User: The target is a DUF4325 domain-containing protein from Leuconostoc, possibly just one domain of it, and the binder is a nanobody.

Target sequence: MIVYVHDIVEDSFSPIFGKLLWQEVEKNGNVVRESEITLDFYGIDGFTTLFFNAMFIEIKEKYAKEQALKIIDKIIIKNIGDNDVKTFYRSQRGIKSKIDPENV

Starting nanobody: QVQLQESGGGLVQSGGSLRLSCAASRNDDKFNSIGWYRQAPGNQRELVASIFRRRKALYVDSVKGRFTISRDIAENTVYLQMNSLNPEDTAVYYCKGVELDKKGRSGYWGKGTQVTVSS

Here is the predicted structure of the unmutated complex.
Amino acid sequence: MIVYVHDIVEDSFSPIFGKLLWQEVEKNGNVVRESEITLDFYGIDGFTTLFFNAMFIEIKEKYAKEQALKIIDKIIIKNIGDNDVKTFYRSQRGIKSKIDPENV
Amino acid sequence: QVQLQESGGGLVQSGGSLRLSCAASRNDDKFNSIGWYRQAPGNQRELVASIFRRRKALYVDSVKGRFTISRDIAENTVYLQMNSLNPEDTAVYYCKGVELDKKGRSGYWGKGTQVTVSS
């Protein structure tokens, strides 16, 4: 599935929009059965770790450890600026560490 | 240059309904989103609902099923239908228009309209 972030979020920094982004992804399809979940960031930038943390927390809170990690690994980011790529992967590493603290 | 004017606030009994309007003074097709926020005394302004260019509507959990946001493009107006109101909905309601751009968002705020829900 593909989700156009600028159609879902009012800003790129408020945690509420990170939460609502993932809720909208869940409405667009079955994230467990999807092979890929593409987030397209065309037309929006300036994301914060607070925004992405709120998005990833939605996944951590809803799914068991192994399922949550599988869903996170299906997320493909497109049309995203270099600084926002770094912020995304920092948040992704952080949430994965919280989900599976034994992973080295 | 663009101004937003809220209307439709007032006093209503618990369980009642109100419809808020947010009228744009000029062409509002430049907005990527138009949203409703509210602020009770002593609290920060908080999101209530937003509507985007493709009419996708998002709601915070506390208002889902009770509030409906809609847009009349011909009138440059966004509506917030508020049903099953309770005293916790008492606040000043603001509309915010956010222009389509490729960077951090700036917004245009209305002056606010008071909603008071009596028990």

What is the site like?

Expert: It combines the target's helical residues H6, D7, I8, I16, F17 and L20 with loop residues V9, E10, D11, F13, S14 and Y42 through D45. Numbering is sequential along each chain, and all edits are in the nanobody. Structures and binding changes alike are computed, with no measurement to confirm them.

User: What do L58V, K103G and G104R do together?

Expert: Predicted binding is improved, making this the best design so far. The starting nanobody has no reliable pose, whereas this variant docks with its CDR2 residue V58 against target L20. In CDR3, G103 and R104 make no lasting contact. No edit can be credited alone.

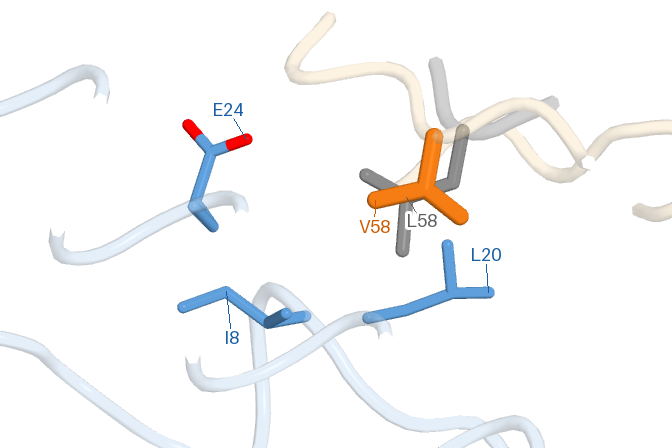
L58V near target I8, L20 and E24, with the old side chain gray, the new one orange and target residues blue. Throughout, dashed lines are the polar contacts of just the one model drawn; the text counts only contacts that most of the models share.

User: And adding L100F in CDR3?

Expert: Predicted affinity falls, so the edit is dropped. The leucine only grazes target G43, and with phenylalanine no dependable pose emerges. The ring may be hard to accommodate in this setting.

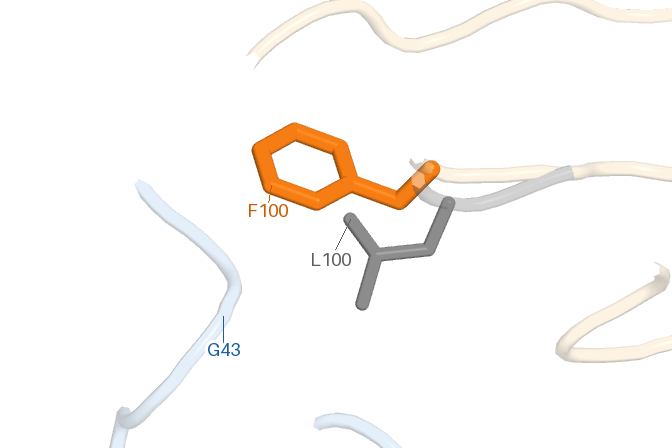
L100F near target G43, with the variant overlaid on the earlier pose.

User: What about S50D in CDR2?

Expert: Computed binding goes down sharply, and serine stays. It hydrogen-bonds to target E10 and rests against it. Aspartate would put one negative charge beside another, which probably explains why the variant has no settled pose.

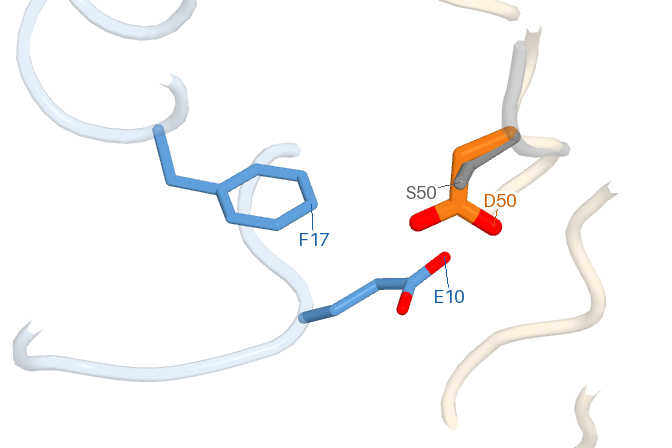
S50D near target E10 and F17, with the variant overlaid on the earlier pose.

User: How does R53D in CDR2 fare?

Expert: Predicted binding is essentially unchanged, and the edit is not kept. Arginine only brushes target D7, and aspartate makes no lasting contact, suggesting a peripheral position. Elsewhere, binder D61 gains a hydrogen bond to target Q23, while binder S50 loses its packing on target E10.

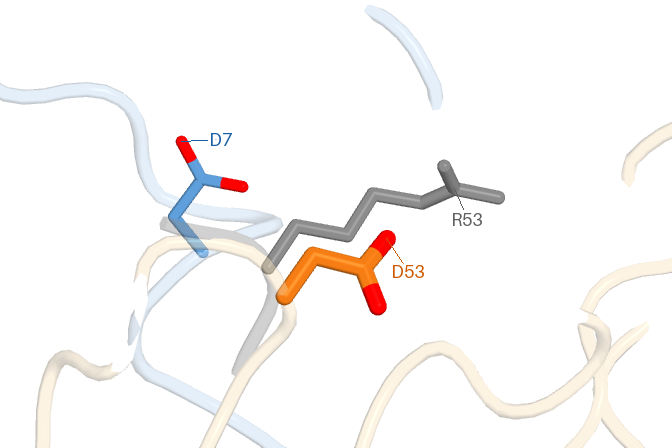
R53D near target D7.

User: What happens with K56H, V58M and L100Y?

Expert: They bring a large predicted loss and are discarded. Binder K56 forms a salt bridge with target E24, and V58 sits against target L20, but the variant has no reliable pose. Mostly neutral histidine would weaken that bridge, though either larger replacement could also be responsible.

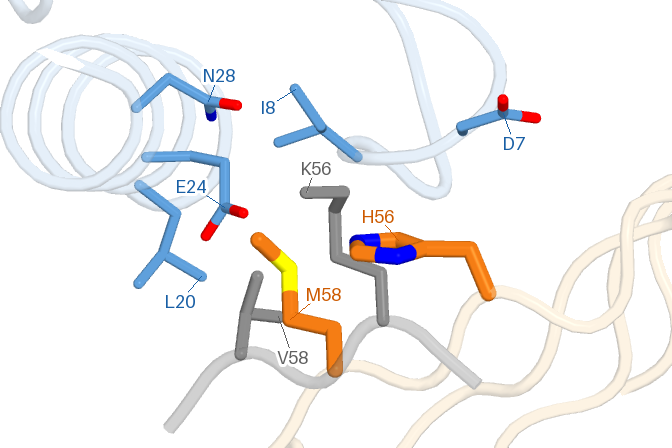
V58M and K56H near target D7, I8, L20, E24 and N28.

User: And R105L in CDR3?

Expert: Predicted affinity rises, giving a new best design so far. Arginine packs against target I44, while leucine contacts target E10 and D11 as well. A compact hydrophobic side chain seems to fit better between these loops. Binder S33 gains a hydrogen bond to target E10, although binder K96 loses its salt bridge there.

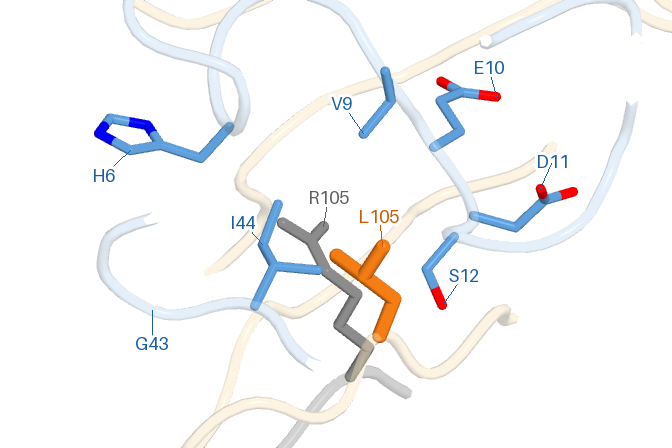
R105L near target H6, V9, E10, D11, S12, G43 and I44.

User: What about F52R, L100F and G107S?

Expert: Together they are predicted to impair binding and are not kept. The pose shifts. In CDR2, F52 lies along target D7 through E10, whereas R52 hydrogen-bonds to the I8 backbone and forms a salt bridge with E10. Position 100 moves from target G43 and I44 to H6, Y42 and G43, and position 107 stays out of contact. Binder N32 and Y37 lose hydrogen bonds to target H6 and E10, but others form, so the contacts leave the loss unexplained.

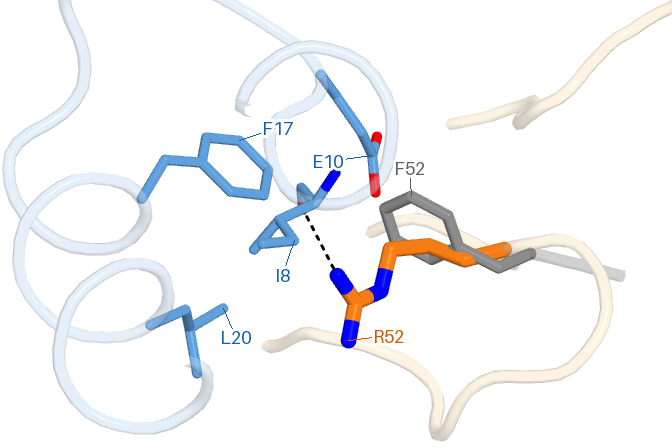
F52R near target I8, E10, F17 and L20, with the old binder overlaid on the new pose.

User: And S33G, Y59F and L100F?

Expert: Predicted binding is greatly reduced, so none is kept. Glycine removes the hydroxyl that bonds CDR1 residue S33 to target E10, a plausible cost. The pose shifts, F100 again meets target H6, Y42 and G43, and position 59 remains marginal. Binder K56 also loses its salt bridge with target E24.

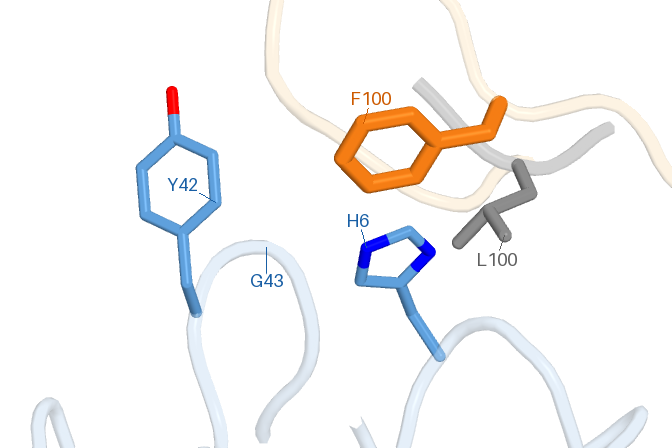
L100F near target H6, Y42 and G43, with the old binder overlaid on the new pose.

User: What does F52L do alone?

Expert: It causes a steep predicted loss and is dropped. Phenylalanine covers target D7 through E10, and with leucine no convincing pose remains. Leucine presumably offers neither the ring's broad surface nor polar bonds to replace it.

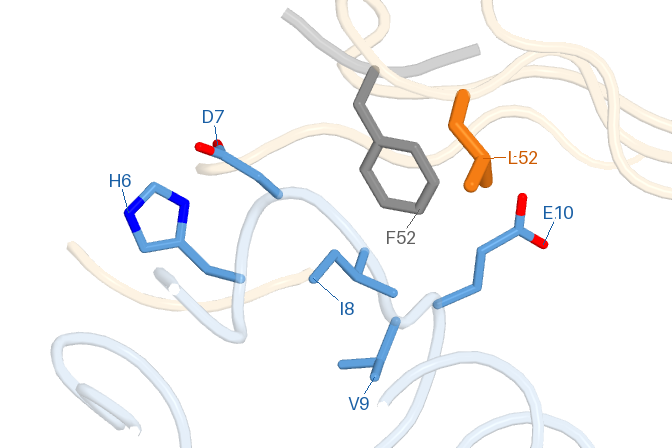
F52L near target H6, D7, I8, V9 and E10.

User: How about K30S, F52R and L100F?

Expert: Computed binding goes up, and this becomes the best design so far. In a shifted pose, R52 trades the old ring's packing for a hydrogen bond to the target's I8 backbone and a salt bridge with E10. F100 rests on target H6 and Y42, a natural setting for an aromatic ring, and binder R55 pairs with target E24. This variant differs from the earlier F52R variant only at positions 30 and 107. Neither holds a target contact, so the interface does not explain the opposite outcomes.

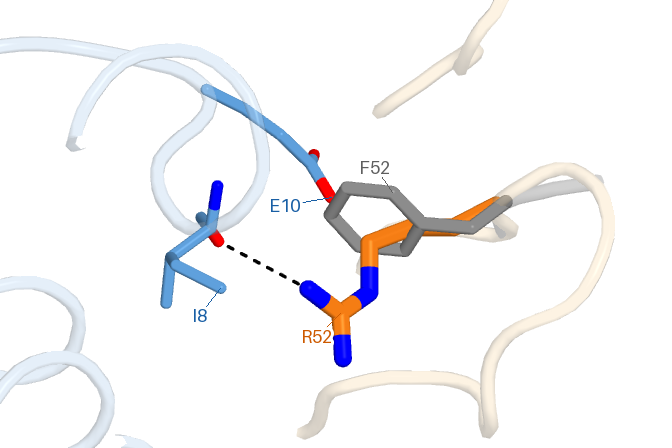
F52R near target I8 and E10, with the old binder overlaid on the new pose.

User: What follows from I34M, K56L and A57L?

Expert: Predicted affinity falls steeply, and the edits are discarded. None of these CDR1 and CDR2 positions holds a target contact before or after. The effect may be indirect, since binder R55 loses its salt bridge with target E24 and binder L105 leaves target E10.

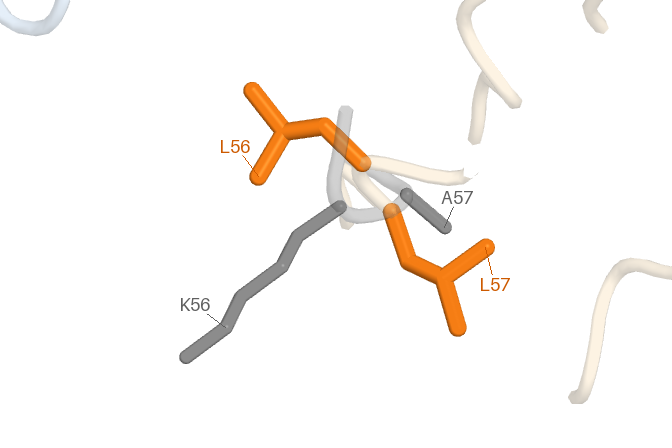
K56L and A57L, with no target residue close enough to draw.

User: And I34F, G103R and L105N?

Expert: This variant is predicted to impair binding severely and is set aside. L105 packs against target E10 and I44 and makes a backbone hydrogen bond with G43. Polar N105 contacts target D45 instead, while R103 leans on target G43 and F34 grazes E10. Binder S50 also loses its hydrogen bond to target E10. Losing leucine's fit may contribute.

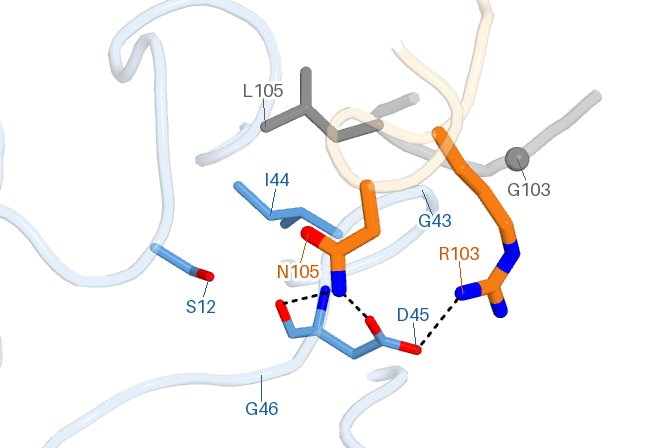
L105N and G103R near target S12, G43, I44, D45 and G46, with the old binder overlaid on the new pose.

User: What about V98I, F100I and L105Y?

Expert: Predicted binding is much reduced, so these CDR3 edits are dropped. V98 grazes target E10, F100 sits on H6 and Y42, and L105 lies against E10 and I44, but the variant finds no reliable pose. Removing one ring or crowding in another could be responsible.

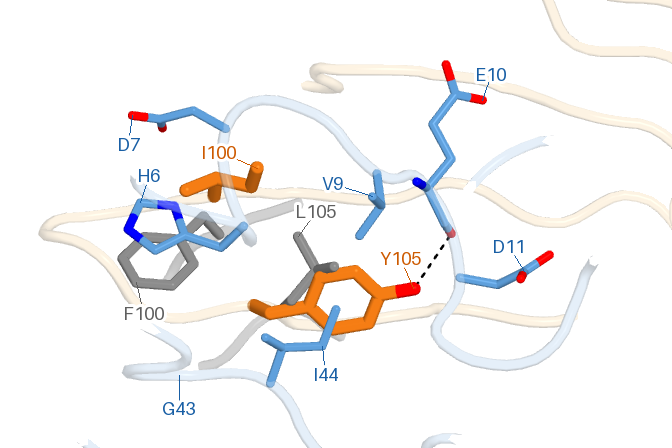
L105Y and F100I near target H6, D7, V9, E10, D11, G43 and I44.

User: What does I34M do by itself?

Expert: Computed binding goes down, and this variant is not kept. Neither side chain holds a target contact, so the contacts offer no explanation.

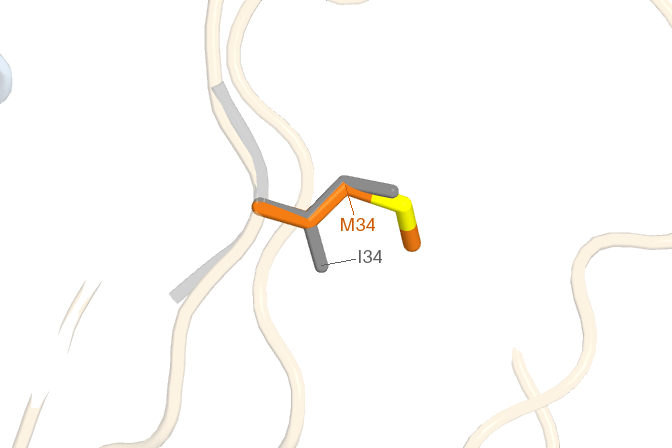
I34M, with no target residue close enough to draw.

User: And S33L, S50V and R104W?

Expert: The result is a large predicted loss, and all are discarded. Both serines hydrogen-bond to target E10, and R104 forms a salt bridge with target D45. L33 loses contact, V50 packs on target E10 and F17, and W104 spreads over G43 through D45. Binder R52 also loses its salt bridge with target E10. Hydrophobic packing apparently cannot replace polar partners for these acids.

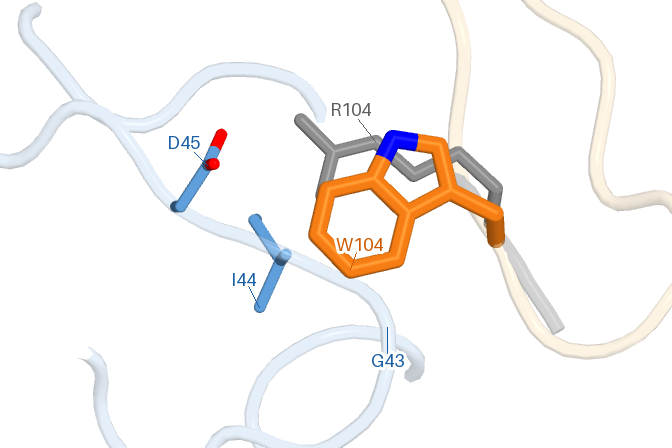
R104W near target G43, I44 and D45.

User: How does K102G in CDR3 fare?

Expert: Predicted affinity falls, so lysine stays. It has no lasting contact, while glycine makes a backbone hydrogen bond to target Y42. That does not explain the loss, though added loop flexibility or the missing positive charge might.

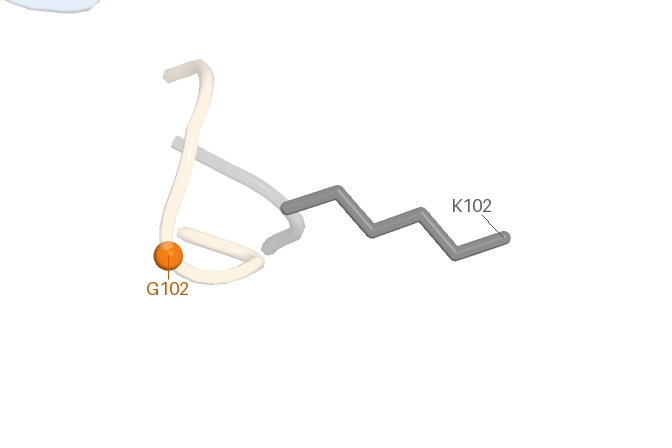
K102G, with the old binder overlaid on the new pose and no target residue close enough to draw.

User: What about R55G, F100W and L105N?

Expert: Computed binding drops sharply, and the edits are not kept. Glycine gives up R55's hydrogen bond to the target's D7 backbone and its salt bridge with E24. W100 only skims target H6 and loses Y42. N105 keeps target G43 and I44 but loses E10. Each edit sheds contacts, so any could contribute.

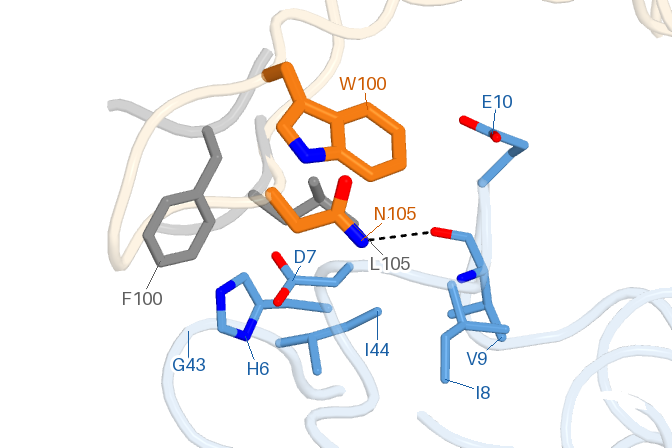
L105N and F100W near target H6, D7, I8, V9, E10, G43 and I44.

User: And D28I, I34M and R54D?

Expert: They give a predicted gain and become the best design so far. None holds a target contact before or after, but the CDR2 arginines rearrange. R55 takes over the bonds to the target's I8 backbone and E10, while R52 moves to the D7 backbone. Since I34M alone is predicted to impair binding, the gain probably depends on one or both of the other edits.

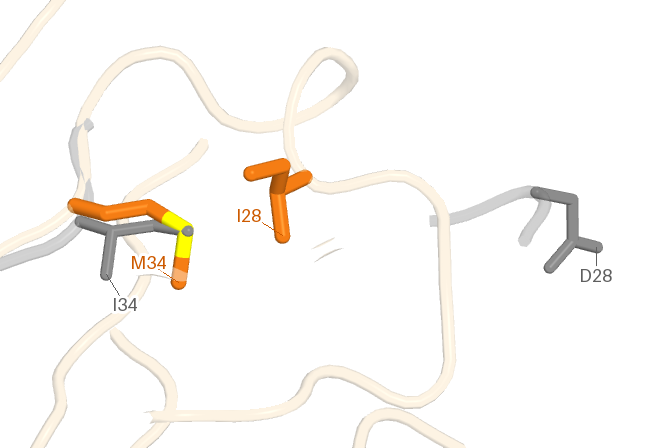
D28I and I34M, with the old binder overlaid on the new pose and no target residue close enough to draw.

User: What do R52Y, V98F and R104Q do?

Expert: Predicted binding is greatly reduced, and they are dropped. R52 bonds to the target's D7 backbone, V98 grazes E10, and R104 pairs with D45, whereas the variant has no dependable pose. Losing positive charges at an acidic site may matter, as may the bulk of F98.

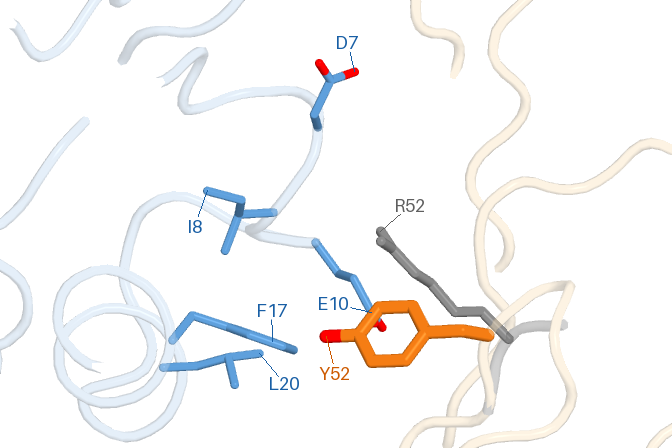
R52Y near target D7, I8, E10, F17 and L20, with the variant overlaid on the earlier pose.

User: Which design is best overall?

Expert: The one carrying D28I, K30S, I34M, F52R, R54D, L58V, L100F, K103G, G104R and R105L. Its predicted binding is far better than the start's, with a confidently modelled interface.

Final nanobody: QVQLQESGGGLVQSGGSLRLSCAASRNIDSFNSMGWYRQAPGNQRELVASIRRDRKAVYVDSVKGRFTISRDIAENTVYLQMNSLNPEDTAVYYCKGVEFDKGRLSGYWGKGTQVTVSS

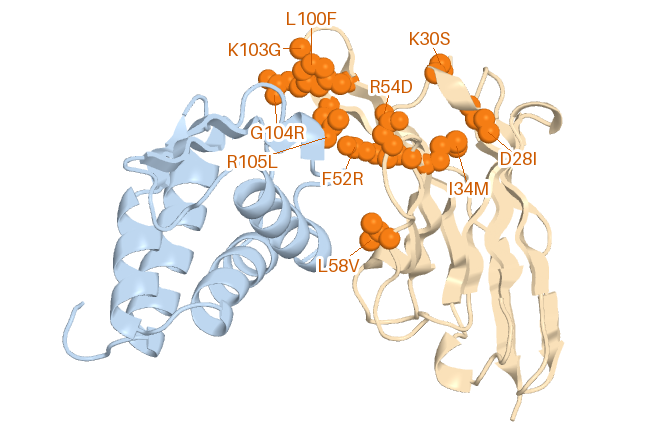
The whole final complex, with the target pale blue, the binder pale orange and side chains that differ from the start as orange spheres.

User: What does this target want from a binder?

Expert: The predictions favor polar partners around target E10: small hydroxyls at binder S33 and S50, a salt bridge from R55, and a backbone contact from K96. Binder R52 and R55 also bond to the target's D7 and I8 backbone, while R104 pairs with target D45.

Around these, they favor well-sized hydrophobic side chains: binder L105 on target I44, F100 on H6 and Y42, V58 on I16, and framework L47 on F17. Framework Y37 packs on target F13 and hydrogen-bonds to D11.

They disfavor aspartate at binder position 50, leucine at 52, and variants that remove the serine hydroxyls or replace L105. Many of these preferences rest on combined edits, and L100F and I34M show that an edit's predicted value can depend on what accompanies it.